The starting design is an 86-residue minibinder against a TonB C-terminal domain-containing protein from a Planctomycetaceae bacterium.

Target: MKPYVGLTLLIVGTASLASAGESPAFKVIEVQQTGGFAGVNITYRITPDGEYTRKSRQGTVKGKLDAKQTKTLANAVTAINWEKLPAKLHDPNVADDFVYEMHFIIGEKTHRVTADGTVARKNAYLKPILMTLFKIQRMPVK

Starting design: SSPGTKPFKVVKDDGSVVEVEVDKSKDPNRSAILILLKSDDPVTRKDLIKLAEKIKDPKLRKKVIAQIKATPNGPENPKKLLKLLQ

Predicted structure:
């Protein structure tokens, strides 16, 4: 499996550190969703302005979160206590779950979290992140 | 939307909602399963069983549920289930 196709990020220059005023809550959020009945492999990429891509076997979908959703996502990332959030949230008793591998690129650091969907939905830090992904998932077919 | 279709909401186990256009003249639960399987929509076994339990034809319902439960997760599962539903 090719993890993190969206991590071919050599977009390094876009994050100029000369940014005066307020820094964004994150530079990039990248998520790989795998598993489920069909063995999906979906990659999400979200930038601080709310622009996103979703890549799957069906192709690439691009869109933009509205300002309220963008702010909600930024607040959710800012609220994460990285010292309390485990790097891996797994329930071995759930056989049909999705696995979300999440990379939060914040300043010079990348925070990595791998979480089962059922566990992530119950986690106070990750739940709002998952809710944003669900909005991005929107109906991919008629 | 097409005049021969209607919107049908699927509430998934993860809390997300998918709206699909289903044929008005056919079983909407069978149609929704077909549409979800042909797409890259991330569905769980529980999502599919919830739809399959509402299939009107009891013989098809039983076969579809059994097929969903019998197979391990993987990219071949949509193909196998589609063959049964088509």
């Amino acid at each position: 499996m090719k993890p993190y196709v969206g991590l071919t990020l050599l977009i390094v220059g876009t994050a100029s550190l000369a940014s005066a005023g307020e820094s964004p809550a994150f530079k990039v959020i990248e998520v790989q969703q795998t598993g489920g009945f069909a063995g999906v492999n979906i990659t999400y990429r979200i930038t601080p302005d709310g622009e996103y891509t979703r890549k799957s076997r069906q192709g690439t979908v691009k869109g933009k979160l509205d300002a309220k959703q963008t702010k909600t996502l930024a607040n959710a990332v800012t609220a994460i206590n990285w010292e309390k959030l485990p790097a891996k949230l797994h329930d071995p008793n759930v056989a049909d779950d999705f696995v979300y591998e999440m990379h939060f690129i914040i300043g010079e650091k990348t925070h990595r979290v791998t979480a089962d969907g059922t566990v992530a939905r119950k986690n106070a830090y990750l739940k709002p992140i998952l809710m944003t992904l669900f909005k991005i998932q929107r109906m991919p077919v008629k | 939307s097409s005049p021969g279709t209607k919107p049908f909401k699927v509430v998934k186990d993860d809390g997300s909602v998918v709206e699909v256009e289903v044929d008005k003249s056919k079983d909407p639960n069978r149609s929704a399963i077909l549409i979800l399987l042909k797409s890259d929509d991330p569905v769980t076994r529980k999502d599919l069983i919830k739809l399959a339990e509402k299939i009107k034809d009891p013989k098809l319902r039983k076969k579809v549920i059994a097929q969903i439960k019998a197979t391990p997760n993987g990219p071949e599962n949509p193909k196998k289930l589609l063959k049964l539903l088509q």

The binder gathers Leu37, Arg45, Leu48, Asn73, Asn77 and Leu81 around Phe37, on a target loop. Its Pro42 rests against the target's Ile42, Phe98 and neighbours, while its Asp14 and Ser16 reach the target's helical Phe134. Every structure and binding outcome here comes from computed predictions of the interface, not from measurement. Each variant is built on and compared with the reference, the best design so far.

## Variant 1

The swaps p.Asp14Asn and p.Pro75Gln alter two binder loops, where Asp14 lies against target Arg121 and Phe134, and Pro75 grazes target Ala38. Together they are predicted to destabilize the complex severely. No reliable pose emerges; losing either the negative charge near Arg121 or the proline's stiffness could be responsible.

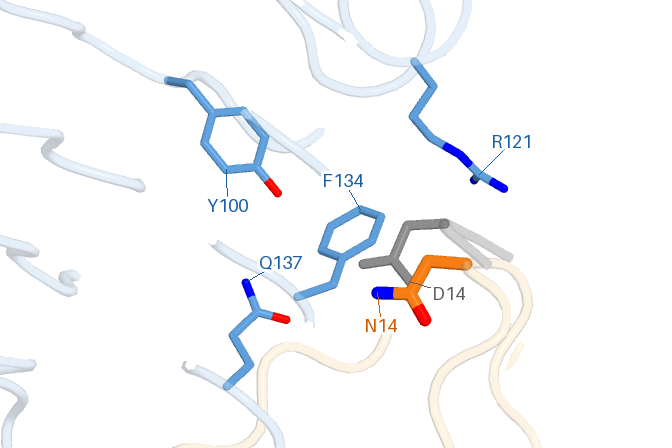
The p.Asp14Asn site with target Tyr100, Arg121, Phe134 and Gln137, showing the old side chain in gray, the new in orange and target residues in blue. Dashes in these pictures mark polar contacts in a single prediction; the discussion ignores those that don't recur across predictions.

## Variant 2

Here p.Ser16Glu replaces a strand residue touching target Phe134, and p.Glu76Lys reverses a helix 4 charge with no lasting target contact. The variant scores far below the reference. Its placement is uncertain, and this pairing alone cannot separate the swaps.

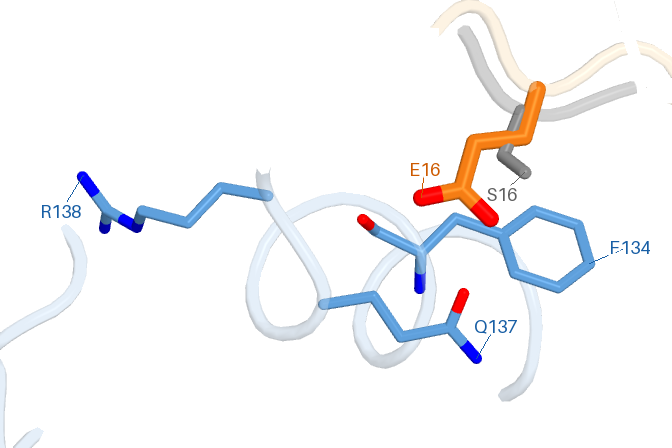
The p.Ser16Glu swap overlaid on the earlier pose, with target Phe134, Gln137 and Arg138.

## Variant 3

Now p.Ser16Glu, beside target Phe134, is tried alone. It is expected to reduce affinity sharply. Again the pose is unresolved, so this swap could account for the previous result. A longer, charged side chain probably fits poorly against the aromatic ring.

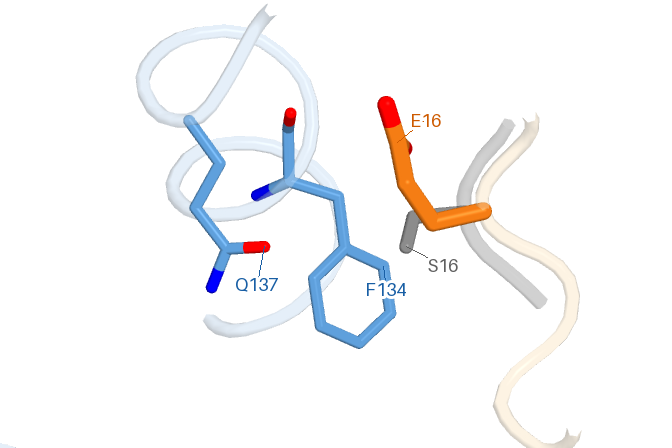
The lone p.Ser16Glu swap on the earlier pose, with target Phe134 and Gln137.

## Variant 4

In helix 1, p.Ser39Asn replaces a serine lying against target Val141. The swap is predicted to strengthen binding greatly, and the variant becomes the reference. Asn39 only brushes target Gln58, and binder Asp40 loses its hydrogen bond to target Ser56. These contacts do not explain the gain.

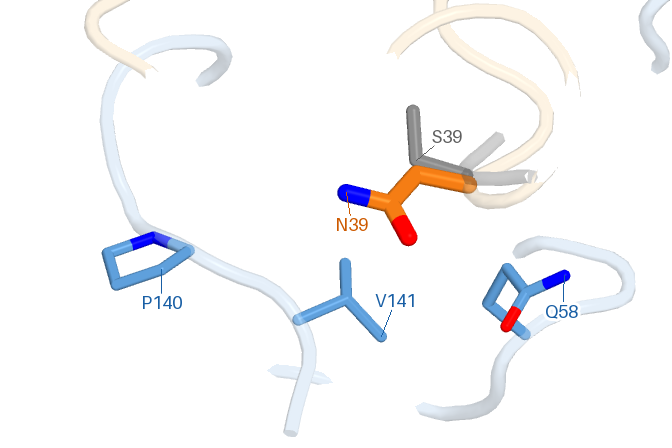
The p.Ser39Asn site with target Gln58, Pro140 and Val141.

## Variant 5

The loop residue changed by p.Asn73Met touches target Gly36 and Phe37 and hydrogen-bonds to target Asp96. This variant scores below the reference. Methionine touches all three, and binder Pro78 gains contact with Phe37, but the hydrogen bond is gone. Its loss may contribute, since methionine has no side-chain donor.

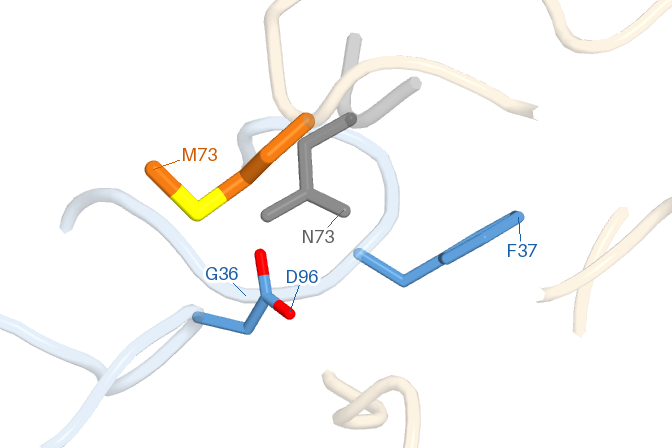
The p.Asn73Met site with target Gly36, Phe37 and Asp96.

## Variant 6

Two loop swaps come together: p.Thr44Lys, where threonine meets target Phe98, and p.Thr71Glu, where it skims target Phe37. The pair is predicted to be beneficial and joins Asn39 in the new reference.

Lys44 extends along target Asp96, Asp97 and Phe98 and forms a salt bridge with Asp97, while Glu71 makes no persistent contact. At target Arg121, binder Asp13 loses a salt bridge and binder Asp14 trades packing for a backbone hydrogen bond. A positive charge on an acidic loop is the likeliest explanation, though neither swap is isolated.

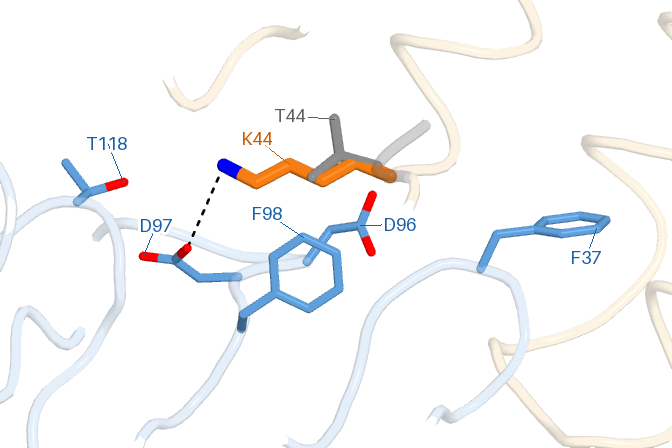
The p.Thr44Lys site with target Phe37, Asp96, Asp97, Phe98 and Thr118.

## Variant 7

In the reference, loop residue Asp40 forms a salt bridge with target Arg57 and touches target Gln58, while Lys44 pairs with target Asp97. Applying p.Asp40Ser and p.Lys44Glu is predicted to weaken binding drastically. No dependable pose results. Both charge pairings are removed, and Glu44 would probably be repelled by the acidic loop.

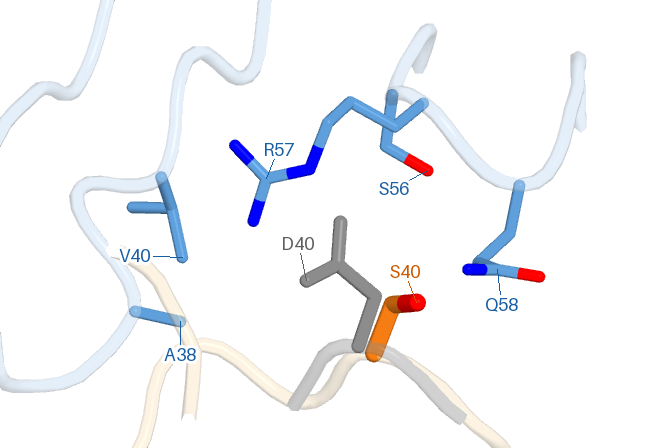
The p.Asp40Ser swap on the earlier pose, with target Ser56, Arg57 and Gln58.

## Variant 8

With p.Asp14Val and p.Pro78Asp, the changes fall on an aspartate contacting target Arg121 and Phe134 and a helix 4 proline against target Ala38. A large drop in affinity is expected. The binder cannot be placed with confidence; removing a charge near arginine or adding one beside alanine might each be costly.

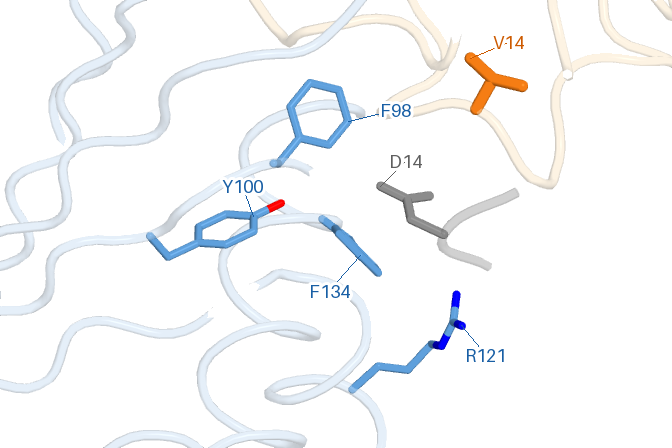
The p.Asp14Val swap on the earlier pose, with target Phe98, Tyr100, Arg121 and Phe134.

## Variant 9

The swap p.Pro42Asn replaces the loop proline nestled against target Ile42, Phe98 and Gln137, and p.Lys44Arg replaces the partner of target Asp97. The combination is predicted to be strongly deleterious, and its pose is unreliable. Arginine keeps the charge, so suspicion leans toward the polar asparagine in a largely hydrophobic spot.

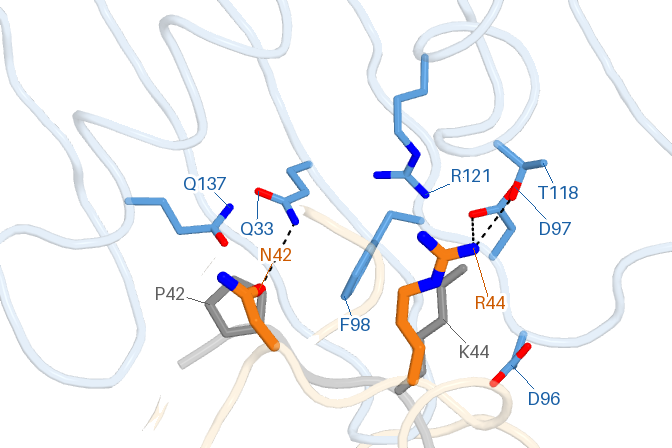
The p.Pro42Asn and p.Lys44Arg sites with target Asp96, Asp97, Phe98 and Gln137.

## Variant 10

The same positions, facing target Ile42 and Asp97 on either side of Phe98, receive p.Pro42Leu and p.Lys44Tyr. The result scores far below the reference.

Leu42 touches target Val40 instead of Ile42, and Tyr44 keeps only Phe98. Binder Arg45 gains a salt bridge with target Asp96, but links to target Arg57, Arg121 and Phe134 are lost elsewhere. The swaps seem to shift how the binder sits, as well as removing the Asp97 pairing.

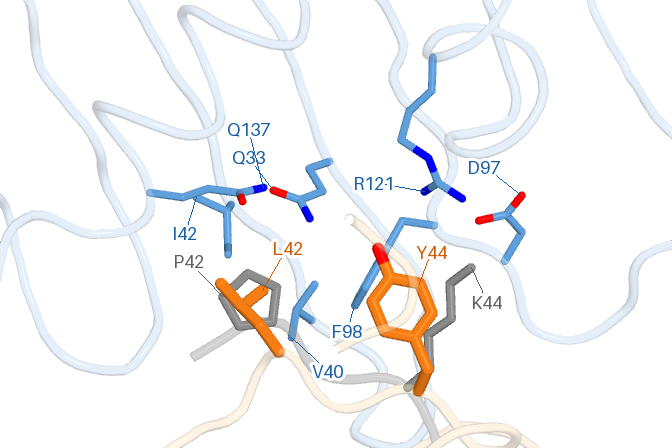
The p.Pro42Leu and p.Lys44Tyr sites with target Val40, Ile42, Asp97 and Phe98.

## Variant 11

Next come p.Asp14Ser, at the contact with target Arg121 and Phe134, and p.Pro75Val, at a light contact with target Ala38 and Arg57. They are predicted to destabilize the complex greatly, leaving no trustworthy pose. Asp14 may matter, but each of its replacements so far also comes with the loss of a proline.

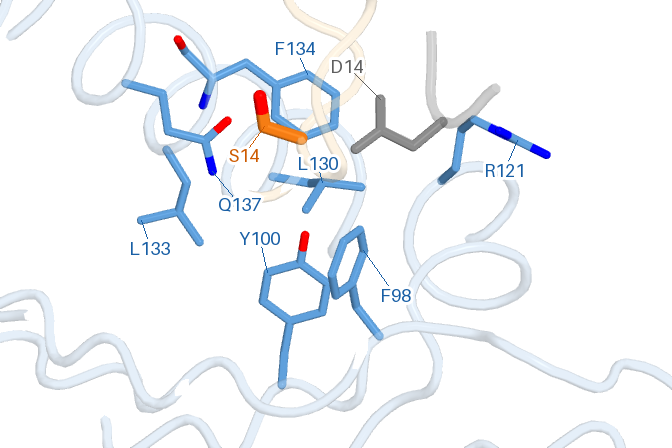
The p.Asp14Ser swap on the earlier pose, with target Tyr100, Arg121, Phe134 and Gln137.

## Variant 12

Binder Leu37, in helix 1, leans on target Phe37, and binder Asp40 pairs with target Arg57. Introducing p.Leu37Gln and p.Asp40Pro is expected to reduce affinity steeply. The arrangement is uncertain, but glutamine would make the ring's surroundings more polar, and proline cannot form the salt bridge.

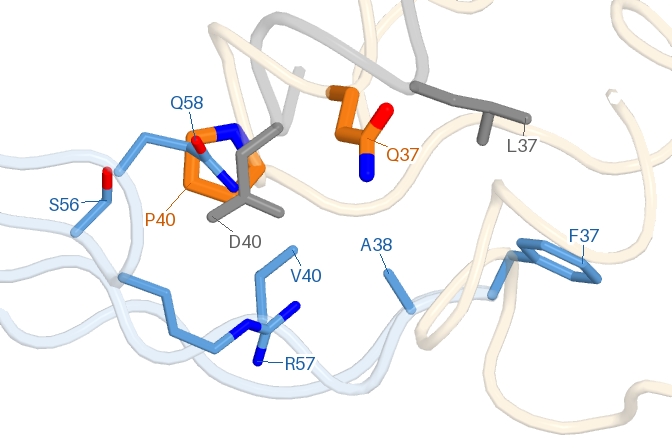
The p.Leu37Gln and p.Asp40Pro swaps on the earlier pose, with target Phe37, Arg57 and Gln58.

## Variant 13

The single swap p.Gly74Met adds a side chain to a loop residue whose backbone hydrogen-bonds to that of target Phe37. Predicted binding weakens greatly. Met74 merely skims target Gly36 through Gly39, the backbone bond disappears, and binder Asn73 loses its packing with Gly36 and Phe37. Glycine probably permits a close approach that a bulky residue obstructs.

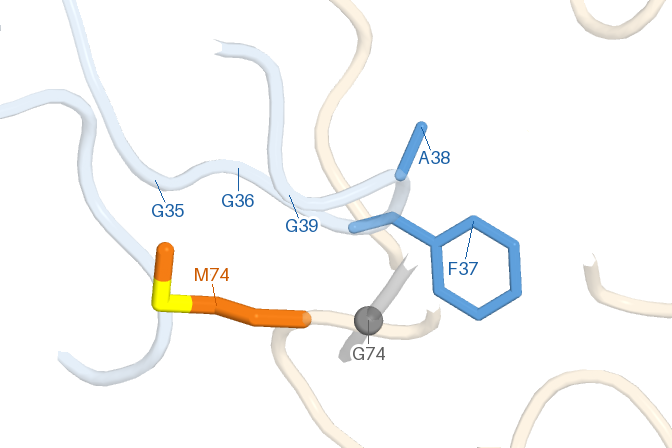
The p.Gly74Met site with the target loop from Gly35 to Gly39.

## Variant 14

This variant combines p.Pro42Gln, against target Ile42, Phe98 and Gln137, with p.Leu48Trp, in helix 2 against target Phe37. It is predicted to be highly deleterious. With no credible pose, added polarity at position 42 and crowding at position 48 both remain possible causes.

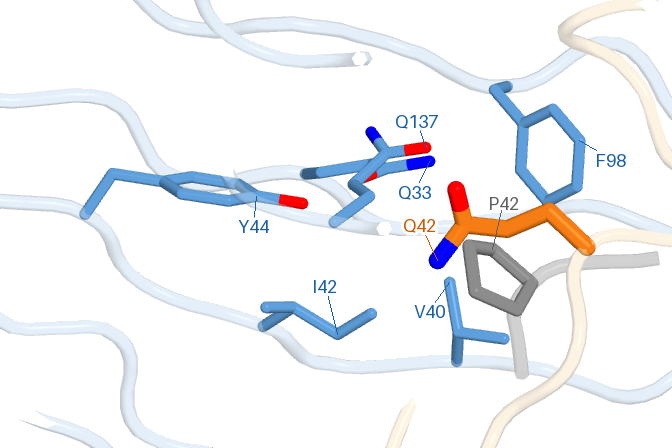
The p.Pro42Gln site with target Val40, Ile42, Phe98 and Gln137.

## Variant 15

Both p.Gly74His and p.Asn77Ser replace residues that hydrogen-bond to the backbone of target Phe37; Asn77, in helix 4, also lies against that residue. The pair scores far below the reference. His74 only grazes the target loop, Ser77 has no consistent contact, and binder Ile68 loses Phe37 while Glu71 gains it. Bulk at position 74 again seems unwelcome, and serine may be too short.

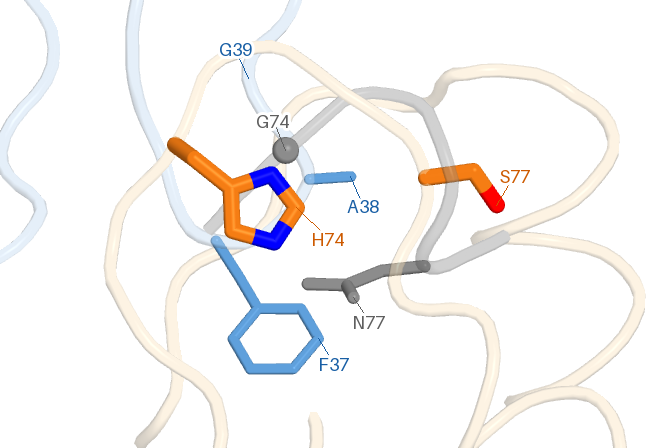
The p.Gly74His and p.Asn77Ser sites with target Phe37, Ala38 and Gly39.

## Variant 16

The swap p.Lys44His replaces the lysine paired with target Asp97, while p.Leu48Ile reshapes a side chain touching target Phe37. Affinity is expected to fall substantially. Ile48 still meets Phe37, but His44 retains only target Phe98, and binder Asp14 loses its bond to target Arg121. The shorter, mostly neutral histidine is the likelier cause, though it is not tested alone.

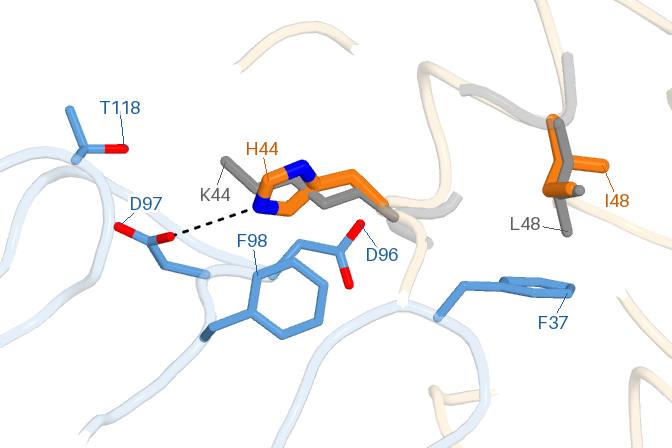
The p.Lys44His and p.Leu48Ile sites with target Phe37, Asp96, Asp97 and Phe98.

## Variant 17

Here p.Asn73Leu removes hydrogen bonds to target Gly36 and Asp96, and p.Pro75Arg replaces a proline just reaching target Ala38 and Arg57. The combination is predicted to be neutral and is not carried forward.

Leu73 lies against target Phe37 and Asp96, and Arg75 brushes Phe37 and Ala38. Binder Glu76 gains a salt bridge with target Arg57, and Glu71 reaches Phe37 as Ile68 and Asn77 let go. The gains may offset the losses, so the hydrogen bonds of Asn73 appear replaceable in some settings.

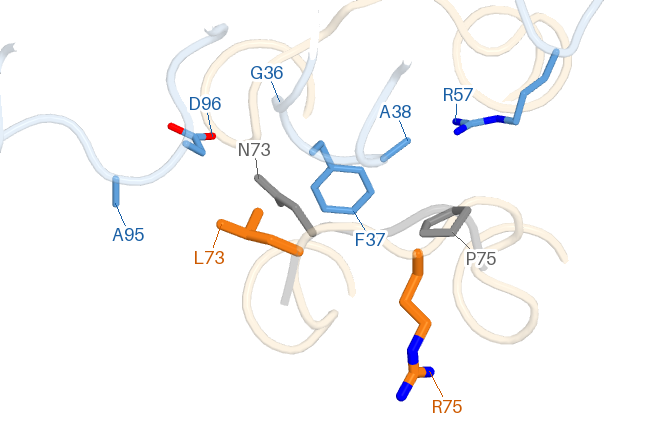
The p.Asn73Leu and p.Pro75Arg sites with target Gly36, Phe37, Ala38, Arg57 and Asp96.

## Variant 18

On its own, p.Pro42Tyr replaces the proline set against target Ile42, Phe98 and Gln137. It is predicted to weaken binding severely. Tyr42 loses Phe98, and binder Ser16 and Asp40 lose target Phe134 and Arg57, respectively. Binder Asp13 regains its salt bridge with target Arg121, but Lys44 comes close to that like charge. As polar, aliphatic and aromatic replacements all appear in poor variants, proline's compact, rigid shape is probably what suits this site.

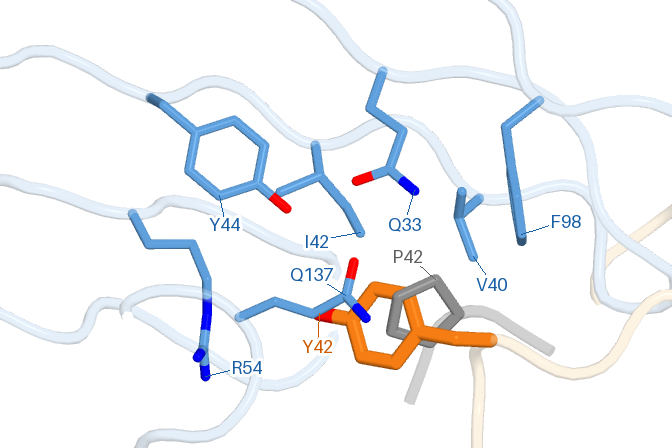
The p.Pro42Tyr site with target Val40, Ile42, Phe98 and Gln137.

## The final design

The best design overall is variant 6, carrying p.Ser39Asn, p.Thr44Lys and p.Thr71Glu. It scores far above the start, with a confidently predicted interface.

Final design: SSPGTKPFKVVKDDGSVVEVEVDKSKDPNRSAILILLKNDDPVKRKDLIKLAEKIKDPKLRKKVIAQIKAEPNGPENPKKLLKLLQ

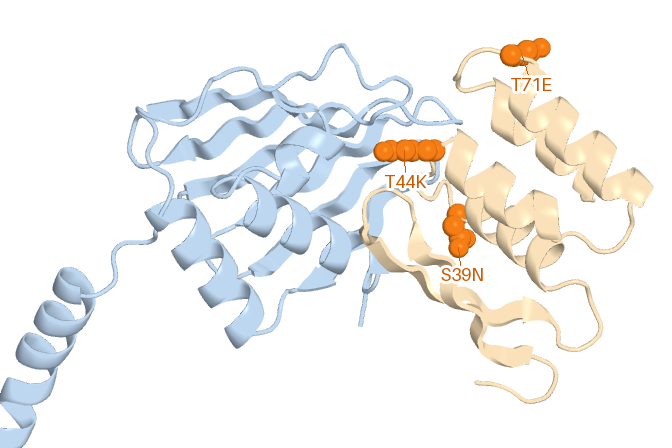
The whole final complex, with the target pale blue, the binder pale orange and side chains that differ from the start as orange spheres.

## What the target favors

The predictions favor enclosing target Phe37 with the binder's hydrophobic Leu37, Leu48, Ile68 and Leu81, while Val43, Gly74 and Asn77 hydrogen-bond to its backbone. Single swaps support keeping glycine at binder position 74, proline at 42 and a small serine at 16. They also favor Asn39, for reasons the contacts leave open. Asn73 is preferred to methionine, although leucine is tolerated alongside Arg75.

Around this core, the predictions favor complementary charges: binder Lys44 at target Asp97, Asp40 at target Arg57, and Asp14 near target Arg121. That evidence comes from paired swaps and is less certain. The changes to avoid are bulk at position 74, replacement of Pro42, glutamate at position 16 and, probably, an acidic or neutral side chain in place of Lys44.